Mutating a nanobody against a bacterial blue copper domain protein

The target was a bacterial protein containing a blue (type 1) copper domain, and the site was a surface of beta strands and neighbouring loops.

Target sequence: MLNRFRAVFVFLVFCGGSLIAAEHEVGQKNKGFTVESLKIKVGDVVSFPNYDTFYHNVYSLSPTKIFDLGSYSQGKTQKVKFEKPGKITVQCAIHPEMKMTIDVQ

Starting nanobody: EVQLVESGGGLVQPGGSLRLSCAASGFTVSTKIMAWYRQAPGKGRELVAGISRFGVTGYADSVKGRFTISRDNAKNTLYLQMNSLRPEDTAVYYCAAVLIIYYEDDDDNKYWGQGTLVTVSS

Folding the sequences together gives this model.
């Protein structure tokens, strides 16, 4: 008599705790970021659409993540994935007054 | 071919000063974020200082007020002026050019120099 046993994977659904990375938007409009501060989780993505008629840049010199998304025109969007916890100051190199903060938890 | 060549490392007493240089070739230093990283023995690389394409600077808290990043676009050279050096500043210092990052181009999108050793010891 052969006993056949098959492992059944049970998917556990965690309410209030997502394992799927979220995407957030921080627009660039009227020479400003549309969000002044943003809290995200490790693994989340932030998109930076350019809603102005002129070029914008998005960069950071923060130790948590140093990056430069280049300069891009109206209607273009660049994205960043954040893989380390910490605080990041995000700026535009073209418009020095443009700043916002991302807190990765 | 992109190359970054660091120089100016050496042995210095606590409280002393050094100036590191990074000669770049294959690109213009003002077209990229440029950075200095350091790696102490048995530790990972950490950001020390960065300079944006338009000259905005940023520093790690541990070096703020003591170190100054700068560049000379005519010489295509990045600098790190290190003042008030401490034994904990002992590390190999690396020049880096930060590539423009797209969503899937993370963490390893830099050109690196070979490093220059700074030893702070009495």
């Amino acid at each position: 008599m052969l006993n056949r046993f098959r492992a059944v994977f049970v998917f556990l659904v965690f309410c209030g705790g997502s394992l799927i990375a979220a995407e957030h938007e921080v627009g660039q409009k009227n020479k400003g970021f549309t969000v002044e501060s943003l809290k995200i989780k490790v693994g989340d993505v932030v998109s930076f659409p350019n809603y102005d008629t002129f070029y914008h840049n998005v960069y950071s010199l923060s130790p948590t993540k140093i990056f430069d998304l280049g300069s891009y025109s109206q209607g273009k969007t660049q994205k960043v994935k954040f893989e380390k916890p910490g605080k990041i100051t995000v700026q535009c190199a073209i418009h020095p007054e443009m700043k916002m903060t991302i807190d990765v938890q | 071919e992109v190359q970054l060549v660091e120089s100016g490392g050496g042995l210095v007493q606590p409280g002393g000063s050094l100036r590191l240089s990074c000669a770049a070739s294959g690109f213009t230093v003002s077209t990229k974020i440029m950075a200095w990283y350091r790696q102490a023995p048995g530790k990972g690389r950490e950001l020390v200082a960065g300079i944006s394409r338009f000259g905005v600077t940023g520093y790690a808290d541990s070096v703020k007020g003591r170190f100054t990043i700068s560049r000379d676009n005519a010489k295509n050279t990045l600098y790190l002026q290190m003042n008030s050096l401490r034994p904990e500043d002992t590390a190999v210092y690396y020049c880096a050019a930060v590539l423009i990052i797209y969503y899937e181009d993370d963490d390893d999108n830099k050109y690196w120099g070979q490093g220059t050793l700074v030893t702070v010891s009495s």

Numbering is sequential along each chain, without an antibody scheme, and residues are the binder's unless marked as the target's. No experiments stand behind these structures or binding outcomes; all are predictions.

Initially, I33 in CDR1 lay against target Y59, L61, I66 and D68, and R53 in CDR2 formed a salt bridge with target D68. CDR3 ran along target residues 66–70 and reached target V45 and K79. Each design was built on, and compared with, the best so far, called the reference.

1. Scoring I33->P with D106->E suggested far poorer binding. No reliable complex emerged. Proline removes a backbone NH and may have distorted the well-packed position 33, while glutamate kept a negative charge where CDR3 had approached target E83. Neither mutation was isolated, and both were dropped.

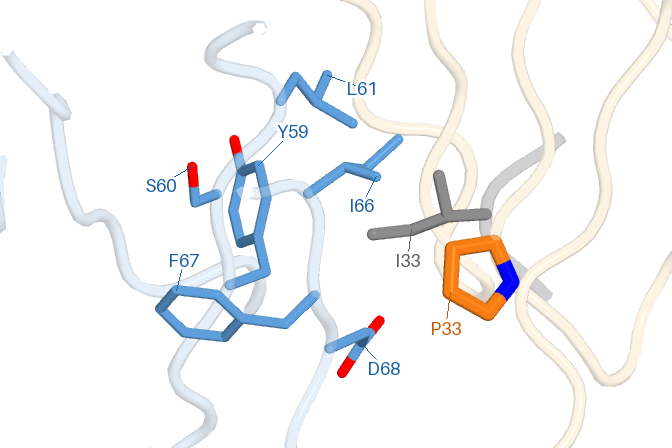
I33->P near target Y59, L61, I66 and D68, with the old side chain gray, the new one orange and target residues blue. Each close-up shows one of several predicted models, with close polar atoms joined by dashes; only those that persist from model to model count as bonds in the text.

2. The affinity of the I33->A, R53->T variant was estimated to be close to that of the reference, which stayed. Alanine lost nearly all of isoleucine's packing, and threonine replaced the salt bridge to target D68 with hydrogen bonds. The binder shifted, bringing F54 against target N57 and I94, and V56 against target Y59, which may have compensated.

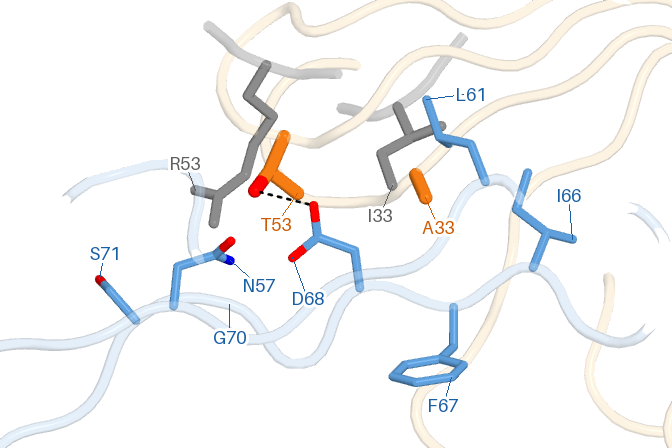
I33->A and R53->T near target N57, L61, I66 and D68.

3. Introducing V56->W and V98->I left predicted binding steady, so neither was kept. In CDR2, tryptophan reached target P96, whereas valine had only grazed the surface. In CDR3, isoleucine met target I66 just as valine had. The extra hydrophobic bulk apparently bought little.

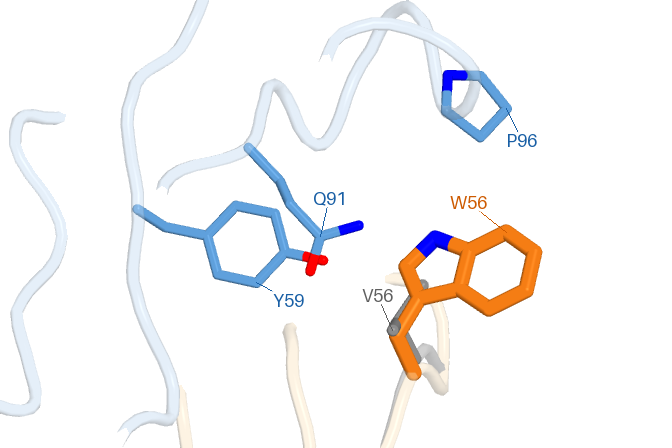
V56->W beside target Y59, Q91 and P96.

4. Compared with the reference, Y102->S with D106->N produced equivalent predicted binding and was not kept. Serine, like tyrosine, only brushed target K79. Asparagine removed a negative charge near target E83 but found no lasting partner, suggesting that this repulsion mattered little.

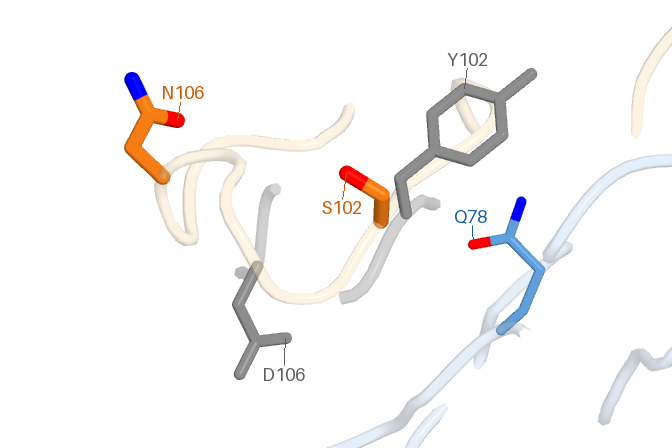
D106->N and Y102->S with target Q78, the old binder overlaid on the new pose.

5. Modelling V56->I with I100->M suggested poorer binding, and both were dropped. Position 56 stayed peripheral. In CDR3, I100 had rested on target L69 and G70, but methionine lay against target D68, and neighbouring I101 lost its backbone hydrogen bond to that residue and its contact with target F67. Losing a strand-favouring, beta-branched side chain may have loosened this pairing.

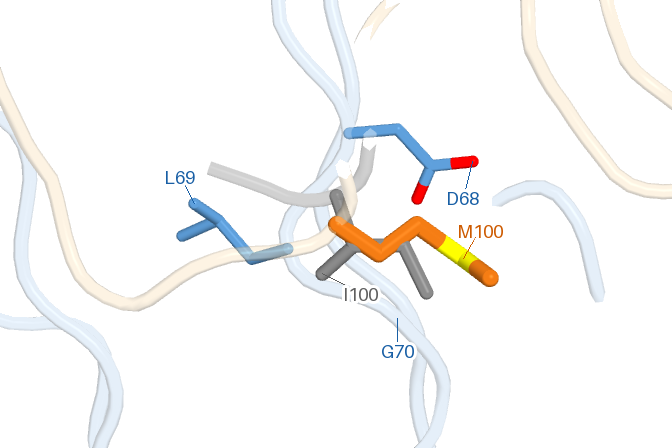
I100->M beside target D68, L69 and G70.

6. The A35->R, I100->A variant's affinity was estimated to be far lower than the reference's. It could not be placed on the target with confidence. A35 in CDR1 had sat at the edge of target I66, probably a poor spot for a long, charged side chain, while alanine at 100 offered less packing surface. Either could have been responsible.

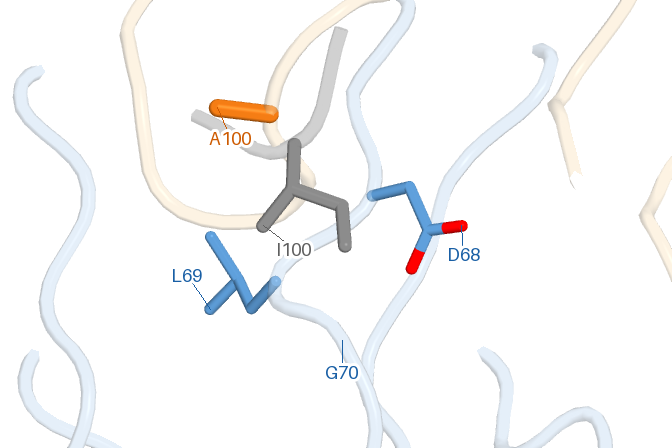
I100->A near target D68, L69 and G70, the variant overlaid on the earlier pose.

7. With Y102->T and Y103->D introduced, computed binding held steady and the reference stayed. Y103 had lain against target V45 and K79, and neither new residue kept a stable contact, although I101 gained target L69. Both tyrosines seemed dispensable in this arrangement of CDR3.

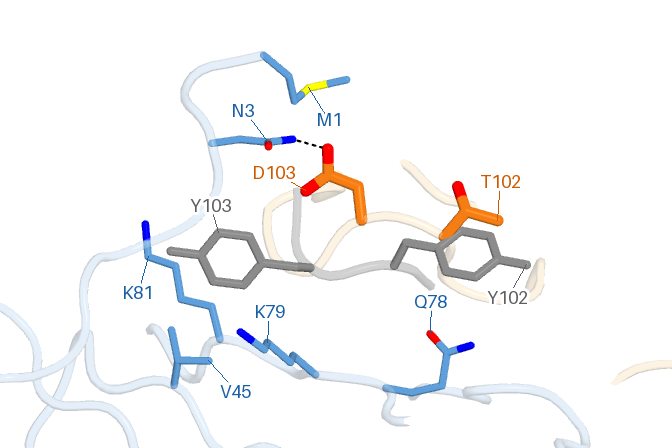
Y103->D and Y102->T near target V45, Q78, K79 and K81.

8. Against the reference, Y102->A with E104->Q produced tighter predicted binding and became the new reference. A102 made a backbone hydrogen bond with target K79. Where E104 had no stable partner, Q104 paired its backbone with target K79 and K81 and nestled against target F67, L69 and V80. Neutral glutamine is plausibly easier to bury there than glutamate, though the mutations were not separated. Elsewhere, I100 left target L69 and G70, while V98 reached target F67 and D107 formed a salt bridge with target K65.

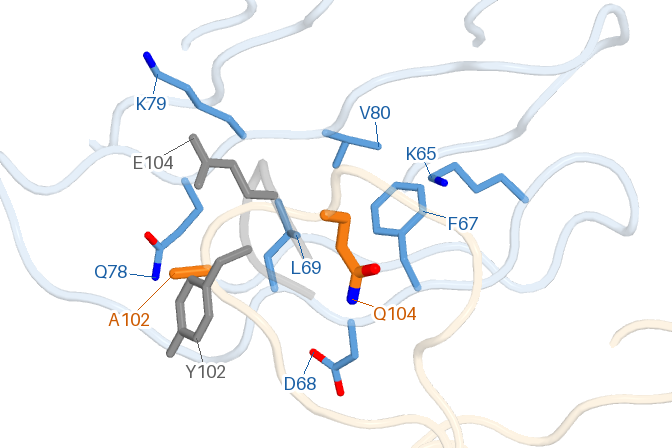
E104->Q and Y102->A near target F67, L69, K79 and V80, the old binder overlaid on the new pose.

9. Scoring G50->F with Y103->D suggested far poorer binding, and both were discarded. In CDR2, phenylalanine reached target L61 and I66, but I33 lost target Y59 and D68, and S52 also lost target Y59, as though the ring crowded its neighbours. D103 traded packing against target K79 for a backbone hydrogen bond. Aspartate had been tolerated in design 7, but CDR3 had since rearranged, so it could share the blame.

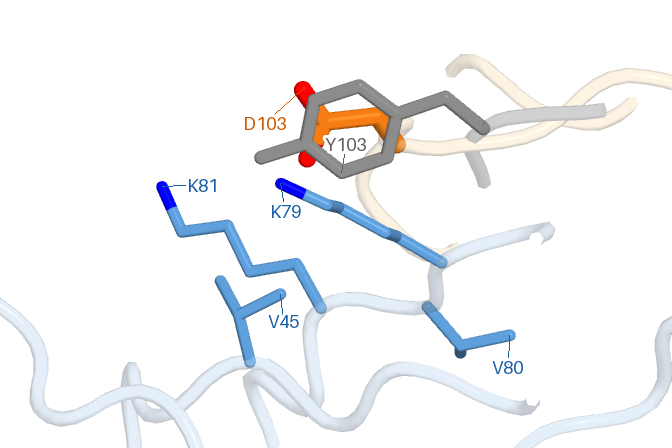
Y103->D beside target V45, K79, V80 and K81.

10. The affinity of the Y103->M, K110->R variant was estimated to be far below the reference's. Methionine still lay against target K79. Late in CDR3, R110 gained a hydrogen bond to the backbone of target I66 while N109 lost its own. These modest changes did not explain so large a drop.

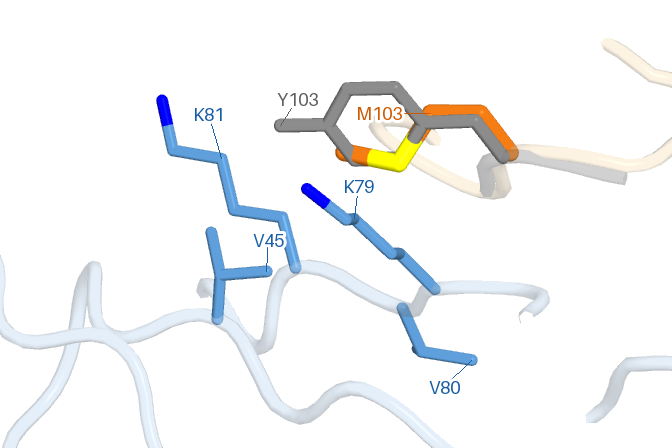
Y103->M near target V45, K79, V80 and K81.

11. Introducing I33->Y and D105->K gave much looser predicted binding. No dependable bound structure was found. Tyrosine may have been too large for the space I33 filled, and lysine put a positive charge where D105 had touched target K81. Neither was kept.

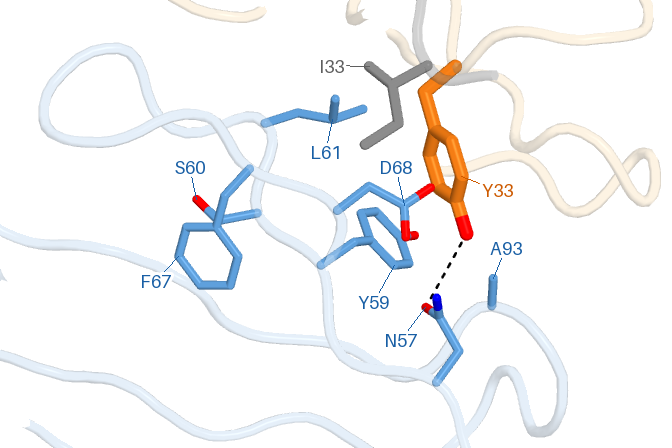
I33->Y among target N57, Y59, L61 and D68.

12. Relative to the reference, I33->A with N109->D produced far looser computed binding. Again the binder's placement was uncertain. I33->A had been tolerated in design 2, but with R53->T and a shifted pose. Here the trimmed side chain may have gone uncompensated, or aspartate may have broken the hydrogen bond from N109 to the backbone of target I66.

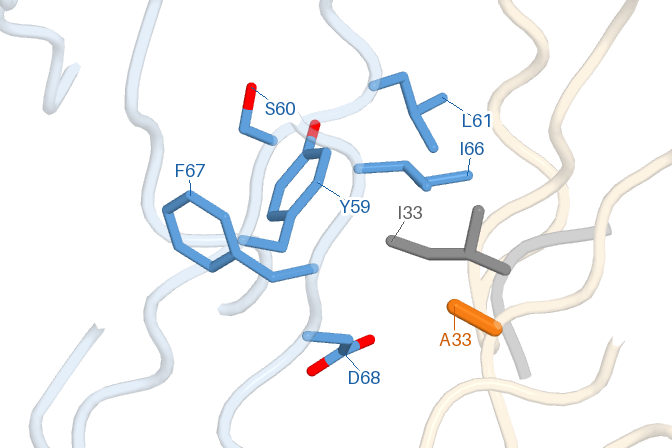
I33->A among target Y59, L61, I66 and D68.

13. Modelling Y103->F with D105->Y suggested better binding, and both entered the reference. Phenylalanine kept the contact with target K79, so the hydroxyl appeared unnecessary. D105 had touched target K81, whereas Y105 lay against target V45, plausibly covering more hydrophobic surface. D106 also gained a hydrogen bond to target K65, while Q104 lost target L69. The gain could not be assigned to either mutation alone.

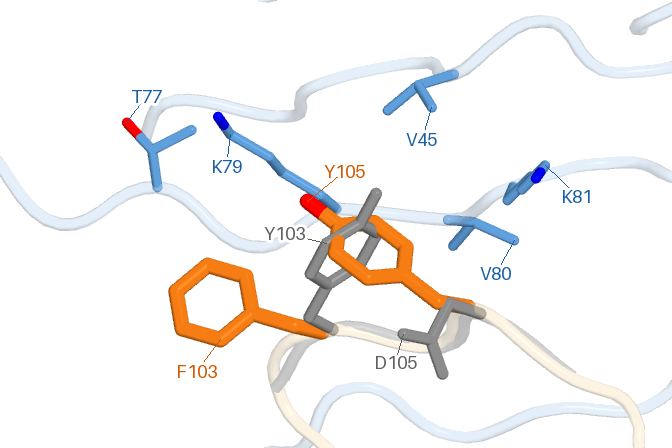
Y103->F and D105->Y near target V45, K79 and K81.

14. The F103->S, Q104->P variant's affinity was estimated to be far lower than the reference's. Serine lost the contact with target K79. Proline still touched target V80 but lost target F67 and the backbone hydrogen bonds to target K79 and K81. Lacking an amide hydrogen, it probably could not sustain the strand pairing.

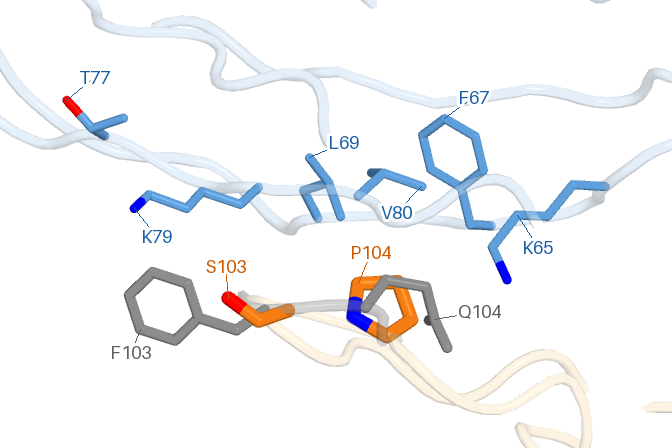
Q104->P and F103->S near target F67, K79 and V80.

15. With N109->L and K110->N introduced, predicted binding loosened, and the reference stayed. Neither new residue held a lasting contact. K110 had only skimmed target I66, so the likelier cost was N109's hydrogen bond to that residue's backbone, which a leucine side chain cannot make.

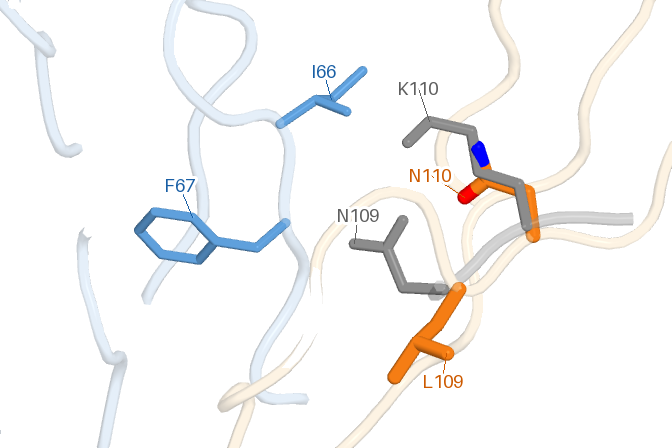
N109->L and K110->N beside target I66 and F67.

16. Compared with the reference, A102->K with F103->Y produced equivalent predicted binding and was not kept. K102 retained the backbone hydrogen bond with target K79 and added contact with target Q78, while Y103 sat against target K79 as phenylalanine had. Position 102 seemed to act mainly through its backbone.

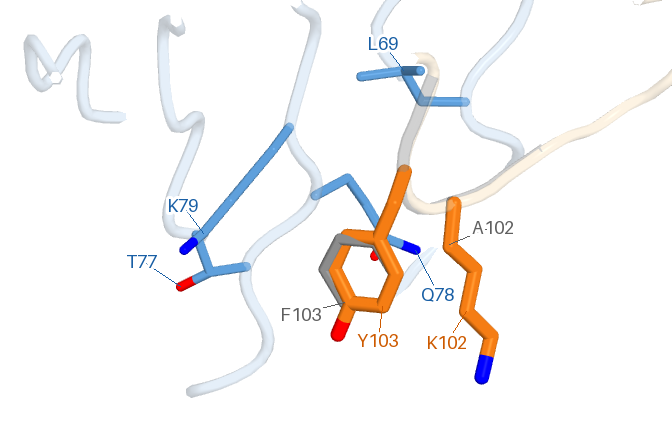
A102->K and F103->Y near target T77, Q78 and K79.

17. Scoring G50->A with F54->G suggested better binding, and both were carried forward. Alanine settled against target L61, which glycine had hardly reached, and S52 gained the same partner. G54 gave up the ring's contacts with target A93 and P96. A methyl group may have filled a gap too small for design 9's phenylalanine, or glycine at 54 may have let CDR2 relax.

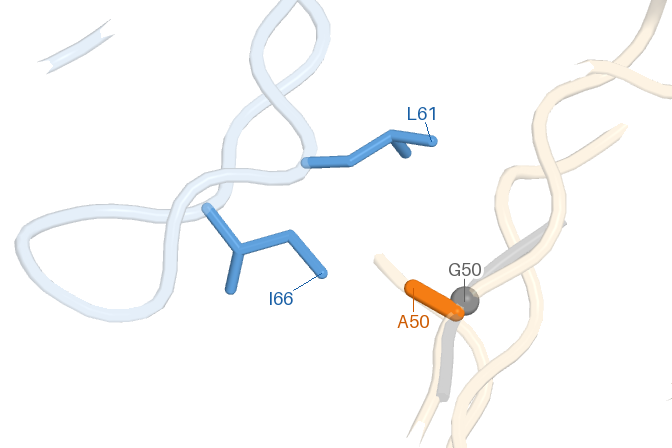
G50->A beside target L61 and I66.

Design 17 was the best overall and was predicted to bind far better than the start, with a confidently modelled interface. It carried G50->A, F54->G, Y102->A, Y103->F, E104->Q and D105->Y.

Final nanobody: EVQLVESGGGLVQPGGSLRLSCAASGFTVSTKIMAWYRQAPGKGRELVAAISRGGVTGYADSVKGRFTISRDNAKNTLYLQMNSLRPEDTAVYYCAAVLIIAFQYDDDNKYWGQGTLVTVSS

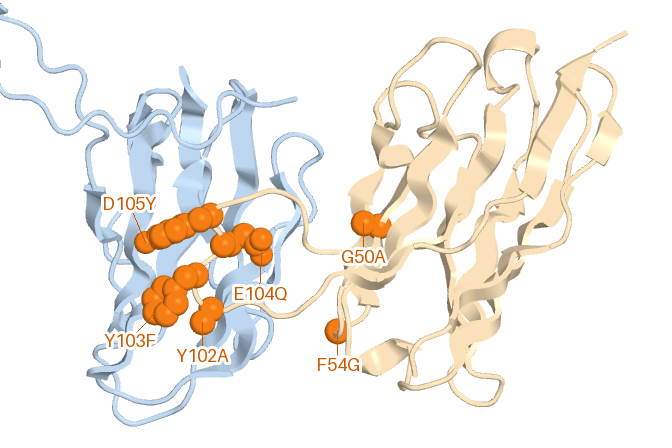
The final complex, with the target pale blue, the binder pale orange and side chains differing from the start as orange spheres.

The predictions favoured a binder that covered two areas. Around target Y59, L61, I66 and D68, they favoured compact hydrophobic residues (isoleucine at 33, alanine at 50, valine or isoleucine at 98) and a polar partner for target D68 at 53. Along the target's strands, they favoured CDR3 backbone pairing from 101 to target D68 and from 102 and 104 to target K79 and K81. That pairing went with neutral glutamine at 104, aromatic rings at 103 and 105, aspartate at 107 facing target K65, and asparagine at 109 bonding to the backbone of target I66. Since the mutations came in pairs, the things to avoid were inferred: proline at 33 or 104, bulky residues at 33, 35 or 50, and replacement of I100 or N109.